The target was a bacterial 4Fe-4S ferredoxin iron-sulfur binding domain protein, and the binder was an antibody Fv directed at a patch of its helices and loops.

Target sequence: MEEKVLVVKKGLCKGCEICVEFCPKDILDMKDGKVNVKNISACIQCNMCGKLCPDYAIGIRRNG

Starting design: VH: QVQLVQSGAEVKKPGASVKVSCKAFGYTSTSKFSHWVRQAPGQGLEWVGWIALKVGDTRYAQKFQGRVTMTRDTSISTAYMELSRLRSDDTAVYYCARRYRGRRIKGYAYWGQGTMVTVSS VL: DIQMTQSPSSVSASVGDRVTIACQASQSVDDNLNWYQQRPGKAPQLLIYKASNLHSGVPSRFSGSGSGTDFTLTINSLQPEDFATYYCQQSFTLSFTFGGGTKLEIK

The predicted pose of the binder on its target:
């Protein structure tokens, strides 16, 4: 089974808040001006955040 | 206490452009995304797009892609929607709207009063 | 894009009636479904968010239910001020879409 994970690269995040605004499960917030995952267990791996992030700072990736 | 105030009604000829403004007052609890929704006379609501006010990024409904441009001026708390190459079926009331910030409230809790745009020859 | 279908397009009812309005999405929107009321000549107002949560200041005679593709707005004990058009809206995707509306008229 190939695992998918939510990856956050805070160093690339410029704090636009787009992914936070549109997460359908509300699992993201802002901490210290960067995106933060507050409830990973509720993630449905839809990759909305990855599709939206102009800086490629967050998204669903295949583990491996 | 949150108020979105839009610019006044506009009458345009086909082929022209229109730019509608939406100024926000008392908005500490709103999201920093301005949405635009239009309503043709006697018709339903139609989503046009949104702008991320912090960074200026936009997303538009497909039918408006290439004709709509959303901008903002954060120094005066104002969002803009410009629609070009107007045609008679663009006649509508145009609303700005915002969601509540930082809460699970996903609907538009705040609406402007609407701006009537009439396109006639 | 997700298509939102409302039914009925209009309904006539009397003060005190129970009215039910349906909304169907072309694919699942989970619970990301909102309801709005629009009185003639006014901007829409949020009634219900996330399928079943009553927005602040909305009378308790309004309720919402459903998840996935099928949603219902119910008005118990209809009041004169409830004559308006009601819209559903999905907020699950980036391209928010509205239902066609349901006009509620007094008999």
């Amino acid at each position: 089974m190939e695992e998918k994970v939510l990856v956050v690269k805070k160093g690339l995040c410029k704090g636009c808040e787009i992914c936070v605004e549109f997460c359908p499960k509300d699992i993201l917030d802002m901490k210290d001006g960067k995106v933060n995952v507050k409830n990973i267990s509720a993630c449905i791996q839809c990759n909305m955040c990855g599709k939206l992030c102009p800086d490629y700072a967050i998204g669903i990736r295949r583990n491996g | 206490q949150v108020q979105l105030v839009q610019s006044g009604a506009e009458v345009k000829k086909p082929g022209a452009s229109v730019k509608v403004s939406c100024k926000a007052f008392g908005y500490t609890s709103t999201s920093k995304f301005s949405h635009w929704v239009r309503q043709a006379p006697g018709q339903g609501l139609e989503w046009v797009g949104w702008i991320a006010l912090k960074v200026g990024d936009t997303r538009y409904a497909q039918k408006f892609q290439g004709r709509v441009t959303m901008t903002r001026d954060t120094s005066i708390s104002t969002a803009y929607m410009e629609l070009s190459r107007l045609r008679s079926d663009d006649t509508a009331v145009y609303y700005c709207a915002r969601r509540y910030r930082g809460r699970r409230i996903k609907g538009y809790a705040y609406w402007g009063q609407g701006t009537m745009v009439t396109v006639s020859s | 894009d997700i298509q939102m279908t409302q039914s009925p397009s209009s309904v006539s009812a009397s003060v005190g009636d129970r009215v039910t309005i349906a909304c169907q999405a072309s694919q699942s929107v989970d619970d990301n479904l909102n309801w709005y009321q629009q009185r003639p000549g006014k901007a829409p107002q949020l009634l219900i968010y996330k399928a079943s949560n009553l927005h602040s200041g909305v009378p308790s005679r309004f309720s919402g239910s459903g998840s996935g593709t099928d949603f219902t707005l119910t008005i118990n004990s209809l009041q004169p001020e409830d004559f308006a058009t009601y819209y559903c809206q999905q907020s699950f995707t980036l391209s928010f879409t509205f239902g066609g509306g349901t006009k509620l008229e007094i008999k």

The site comprised helical residues I18, V20, E21, F22, M48 and L52, and loop residues G15 to E17, C23 to D26 and I44. Binder residues are marked HC (heavy chain) or LC (light chain) and numbered sequentially along each chain; unmarked residues belong to the target. All structures and binding outcomes were computed, not measured.

## Step 1

Carrying HC K32P and HC K106R, the binder was predicted to bind about as well as the starting design. The proline, in CDR-H1, rested against E17, where the lysine had made no lasting contact. The arginine, in CDR-H3, preserved a hydrogen bond to the C23 backbone and a salt bridge with D26, as its similar charge and reach would allow. The pair was not kept.

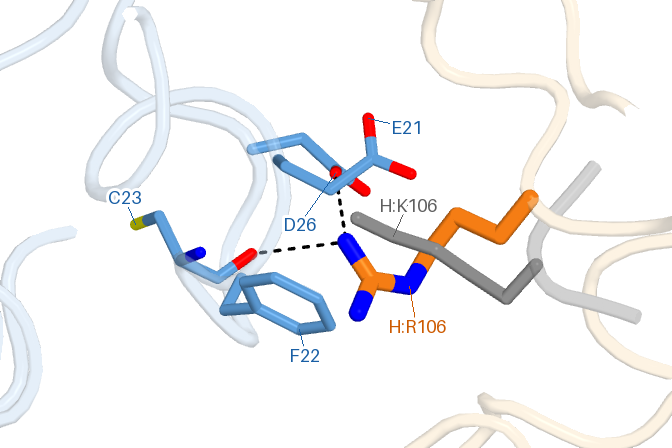
HC K106R near E21, F22, C23 and D26, with the old side chain gray, the new one orange and target residues blue. Here and below, any dashes link polar atoms that lie close in one sampled model; the text goes by what most predictions agree on, which may be fewer bonds.

## Step 2

HC A52N with HC K106R raised predicted affinity. In CDR-H2, the asparagine exchanged alanine's contact with I18 for a hydrogen bond to the C16 backbone. The arginine held C23 and D26 and also bonded to the E21 backbone. These added backbone bonds may explain the gain, although neither mutation was tested alone. Both were carried forward.

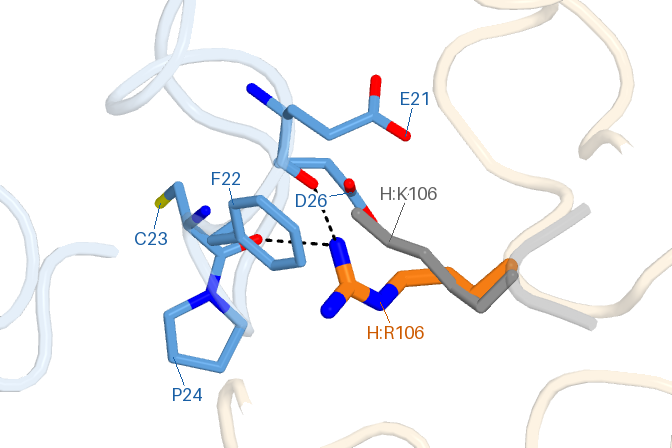
HC K106R beside target residues E21 to P24 and D26.

## Step 3

The variant with HC K32P, LC L94D and LC F96S, set against the best design so far, was a stronger binder in the model. The proline gave up a salt bridge that HC K32 had by then formed with E17. In CDR-L3, the aspartate retained F22 and L52 but not M48, and the serine lost contact with F22. Meanwhile, HC H35 engaged E21 and F22, and LC T93 reached M48, so the neighbors may have settled into a better fit. All three mutations were kept.

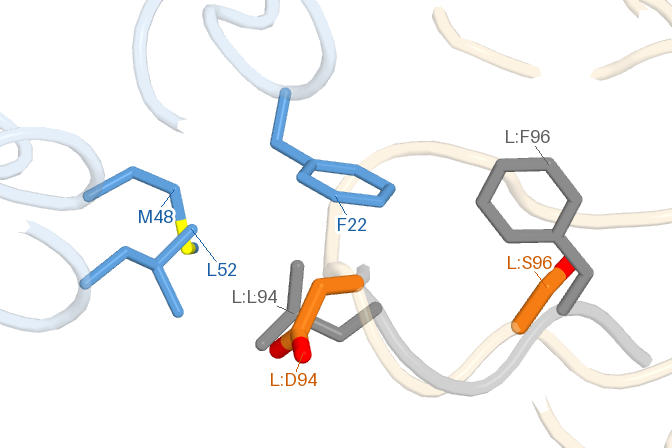
LC L94D and LC F96S with F22, M48 and L52.

## Step 4

Our calculations indicated that LC F92Y with LC S95V was roughly neutral toward complex formation. The tyrosine ring stayed against P24 but lost I44, while LC position 95 had no consistent partner as either residue. The pair was set aside.

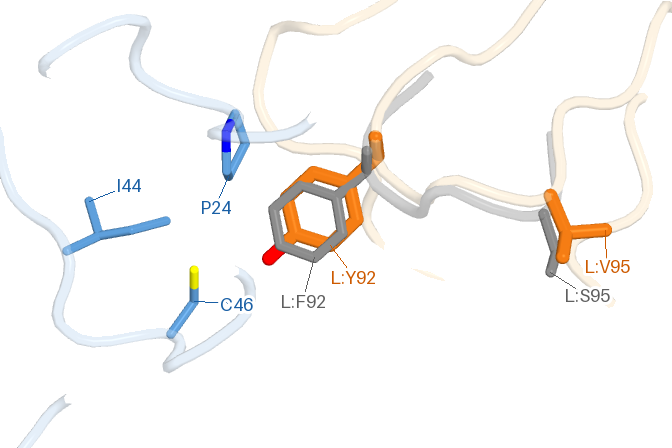
LC F92Y and LC S95V with P24, I44 and C46.

## Step 5

With HC V55S, LC N32F and LC K50N, the binder was predicted to bind far worse than the best design so far. The serine still touched C16, but the phenylalanine could not supply asparagine's hydrogen bond to the P24 backbone, and removing the lysine broke a salt bridge with D26. HC H35 also disengaged from E21 and F22. The polar losses probably contributed, and the set was discarded.

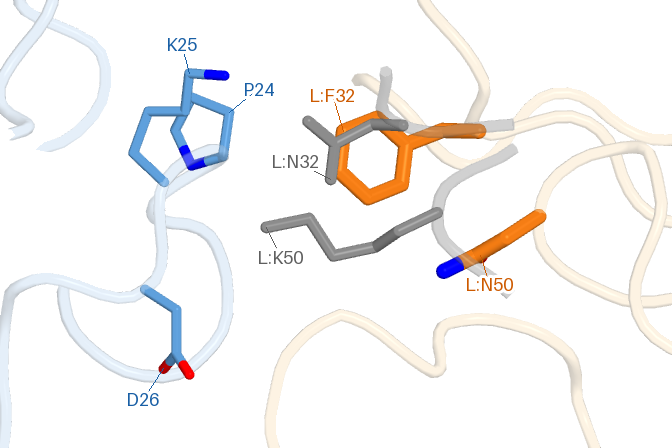
LC N32F and LC K50N near P24, K25 and D26.

## Step 6

HC S29D with LC T93G left computed affinity essentially unchanged. HC position 29 did not engage the target before or after. Glycine, lacking a side chain, only grazed F22 and M48, suggesting that threonine's contact with M48 was dispensable. Neither mutation was retained.

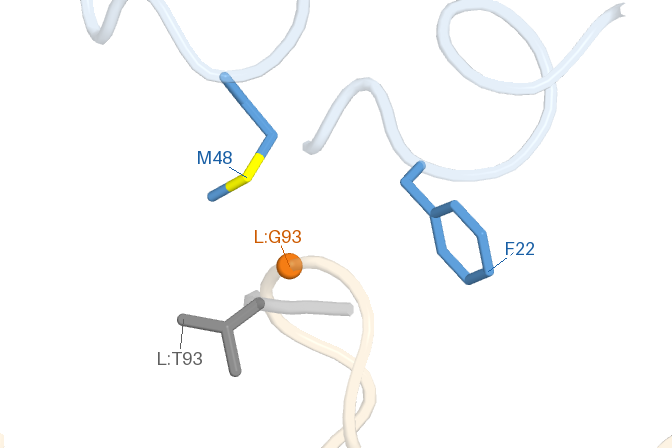
LC T93G beside F22 and M48.

## Step 7

The variant combining LC F92Y and LC T93G was modelled as about equivalent to the best design so far. The tyrosine kept P24 and met M48 in place of I44, while the glycine largely withdrew from M48. This reshuffling of nonpolar contacts apparently mattered little and was not adopted.

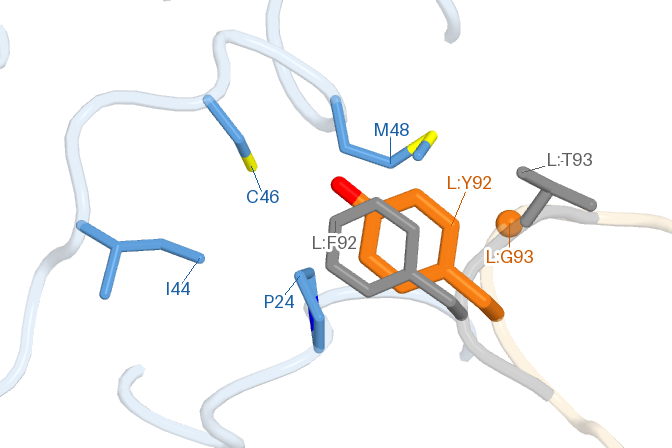
LC F92Y and LC T93G with P24, I44, C46 and M48.

## Step 8

Our calculations indicated that HC V55L, HC R99K and HC R101L together had little effect on complex formation. HC L55 still lay against C16, and HC K99 preserved the salt bridge and backbone hydrogen bond with E21. HC L101 lost the salt bridge with E17, but HC R103 formed one instead, possibly compensating. Salt bridges from HC R106 and LC K50 to D26 also disappeared. The set was not kept.

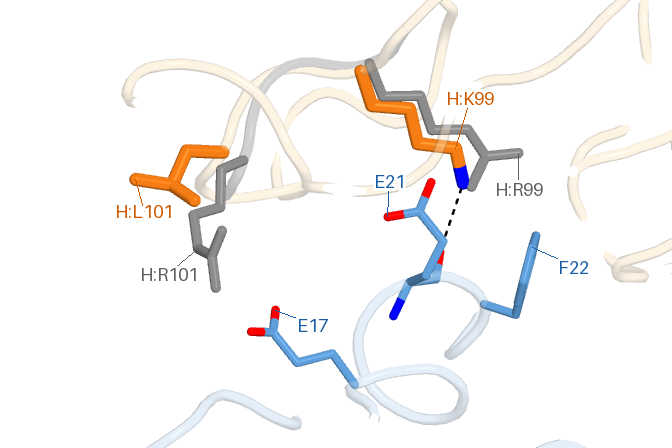
HC R99K and HC R101L near E17, E21 and F22.

## Step 9

Carrying HC F33L, HC N52L and LC N32M, the binder was expected to bind far more weakly. The HC F33 ring had spanned E17, I18, E21 and F22, whereas leucine reached only F22. The nonpolar replacements for the asparagines touched C16 and P24 but could not hydrogen-bond to their backbones, and HC H35 lost its contacts. Any of these losses could have contributed, and the variant was dropped.

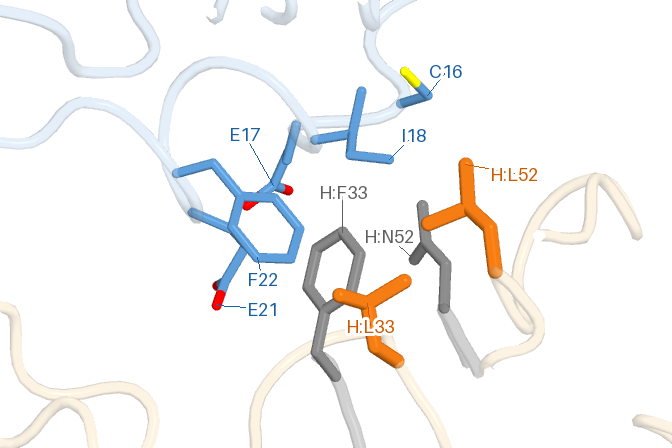
HC F33L and HC N52L with C16, E17, I18, E21 and F22.

## Step 10

HC R103H with LC D30G kept predicted affinity about level. The histidine barely reached D26, which the arginine had contacted, but it also ended a close approach of like charges at K38. The glycine removed a salt bridge with K25. These effects may have been small or may have cancelled, and the pair was not retained.

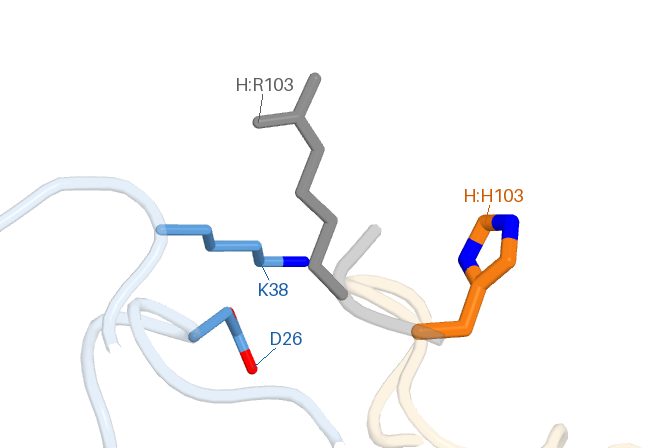
HC R103H near D26 and K38.

## Step 11

The variant with HC H35I and HC K54N was a far weaker predicted binder than the best design so far. Isoleucine lost the histidine's hydrogen bond to E21 and its contact with F22. The short, neutral asparagine reproduced neither the lysine's salt bridge with E17 nor its bond to the G15 backbone. Their separate costs were unresolved, and both were rejected.

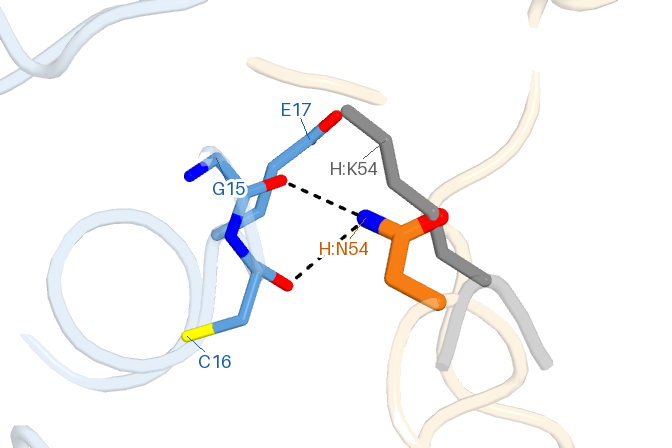
HC K54N beside G15, C16 and E17.

## Step 12

In our calculations, HC S31K, HC F33I and HC R99Y together disfavored complex formation. All three new side chains touched E21, but the hydrogen bonds from HC S31, HC H35 and HC R99 were gone, as was the arginine's salt bridge. The isoleucine also missed E17 and I18. Surrounding a carboxylate while removing its polar partners was probably costly, and the set was discarded.

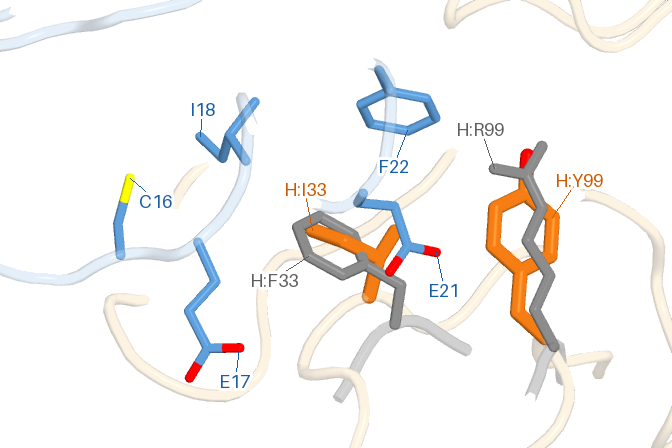
HC F33I and HC R99Y with C16, E17, I18, E21 and F22.

## Step 13

With HC F33V and LC D94I, the binder was predicted to bind worse. The small valine retained only E21 from the surface that phenylalanine had covered. The isoleucine added M48 to its contacts with F22 and L52, while LC T93 lost M48. Loss of the ring was a plausible but unisolated cause, and neither mutation was kept.

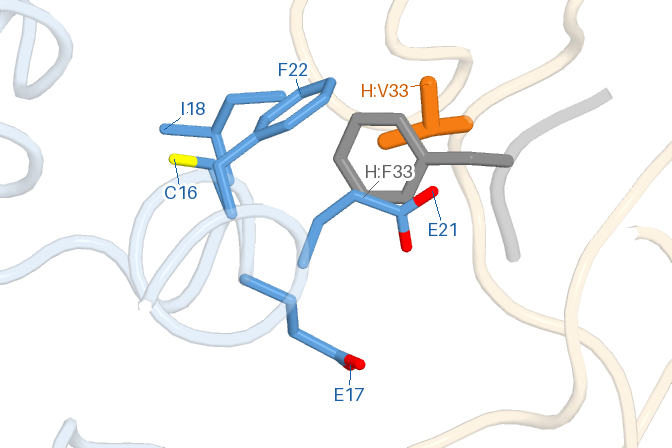
HC F33V near C16, E17, I18, E21 and F22.

## Step 14

HC Y100T alone raised modelled affinity. Neither tyrosine nor threonine made a persistent target contact, so direct interactions did not explain the result. Nearby HC R103, however, gained a salt bridge with E17 and lay against V20, suggesting that the smaller residue let CDR-H3 rearrange. The mutation was carried forward.

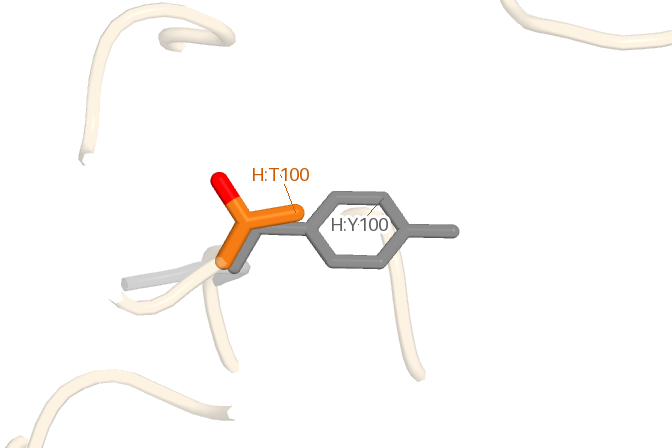
HC Y100T, with no target residue close enough to be drawn.

## Step 15

The HC K54H variant, set against the best design so far, was computed to be a far weaker binder. Histidine hydrogen-bonded to E17 but lost the salt bridge and the G15 backbone bond, and HC R103 released E17 and V20. Consistent with step 11, this single mutation suggested a need for lysine's reach and positive charge. Lysine was retained.

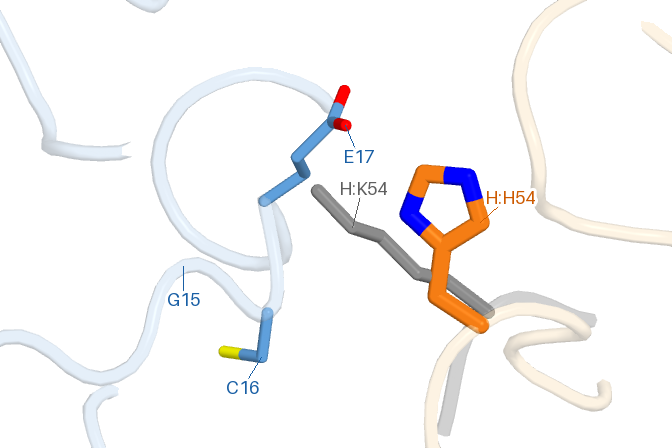
HC K54H beside G15, C16 and E17.

## Step 16

Our calculations indicated that LC T93G alone was about neutral toward complex formation. Contact with M48 again faded and LC F92 lost I44, while LC K50 gained a hydrogen bond to the P24 backbone. As in steps 6 and 7, the glycine was tolerated but not adopted.

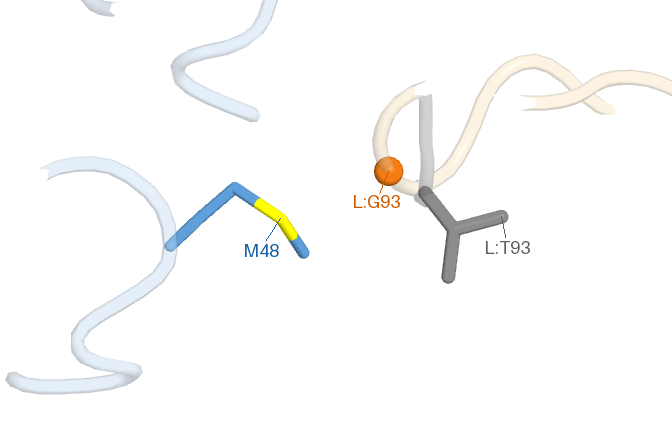
LC T93G beside M48.

## Step 17

Carrying HC S31H, HC F33R and LC D94W, the binder bound far worse in the model. The histidine lost serine's hydrogen bond to E21, and the arginine replaced broad aromatic packing with a salt bridge to E21. The tryptophan kept F22 and L52. The binder also shifted on the target and HC H35 disengaged, so the new ion pair apparently could not offset a poorer fit. The set was rejected.

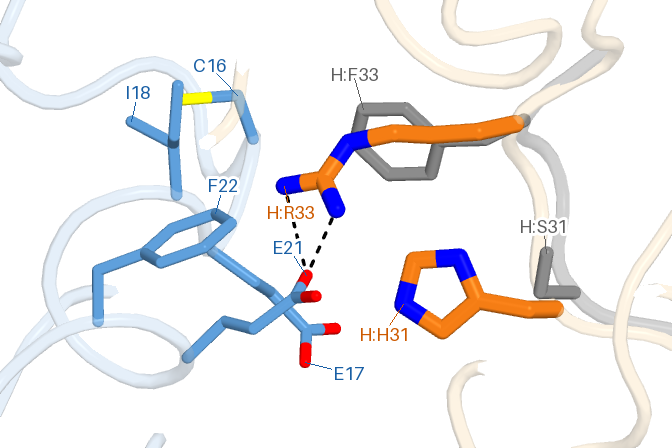
HC F33R and HC S31H near C16, E17, I18, E21 and F22, with the old binder overlaid on the new pose.

## Step 18

LC F92Y alone left predicted affinity about the same. The ring remained on P24 and lost I44, supporting the inference that the I44 contact contributed little. The mutation was not kept.

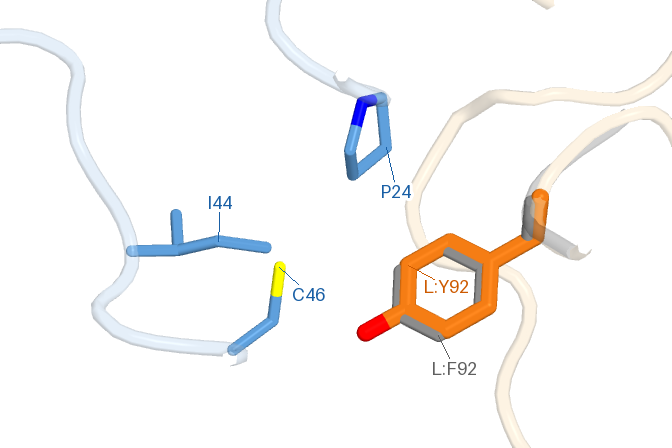
LC F92Y with P24, I44 and C46.

## Final design

The best design overall came from step 14 and carried HC K32P, HC A52N, HC Y100T, HC K106R, LC L94D and LC F96S. It was predicted to bind far better than the starting design, with a confidently modelled interface.

Final sequence: VH: QVQLVQSGAEVKKPGASVKVSCKAFGYTSTSPFSHWVRQAPGQGLEWVGWINLKVGDTRYAQKFQGRVTMTRDTSISTAYMELSRLRSDDTAVYYCARRTRGRRIRGYAYWGQGTMVTVSS VL: DIQMTQSPSSVSASVGDRVTIACQASQSVDDNLNWYQQRPGKAPQLLIYKASNLHSGVPSRFSGSGSGTDFTLTINSLQPEDFATYYCQQSFTDSSTFGGGTKLEIK

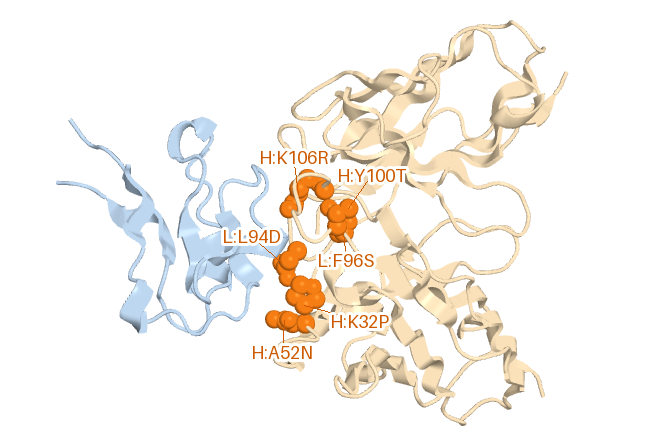
The final complex, with the target pale blue, the binder pale orange and side chains that differ from the start as orange spheres.

The predictions favored an aromatic center, with HC F33 and HC W50 over I18 and F22, surrounded by partners for the target's acids and exposed backbone. E17 was met by the long cationic side chains of HC K54, whose importance was the best isolated, and HC R103. E21 was served by hydrogen bonds from HC S31 and HC H35 and a positive charge at HC position 99. HC N52, HC R106 and LC N32 donated hydrogen bonds to the backbone, and either phenylalanine or tyrosine at LC position 92 covered P24. Contacts with I44 and M48 appeared more forgiving.

The predictions also favored threonine over tyrosine at HC position 100, outside direct contact. They disfavored shorter, largely neutral replacements for HC K54, along with combinations that removed the HC F33 ring, stripped E21 of polar partners or replaced the backbone-binding asparagines with nonpolar side chains.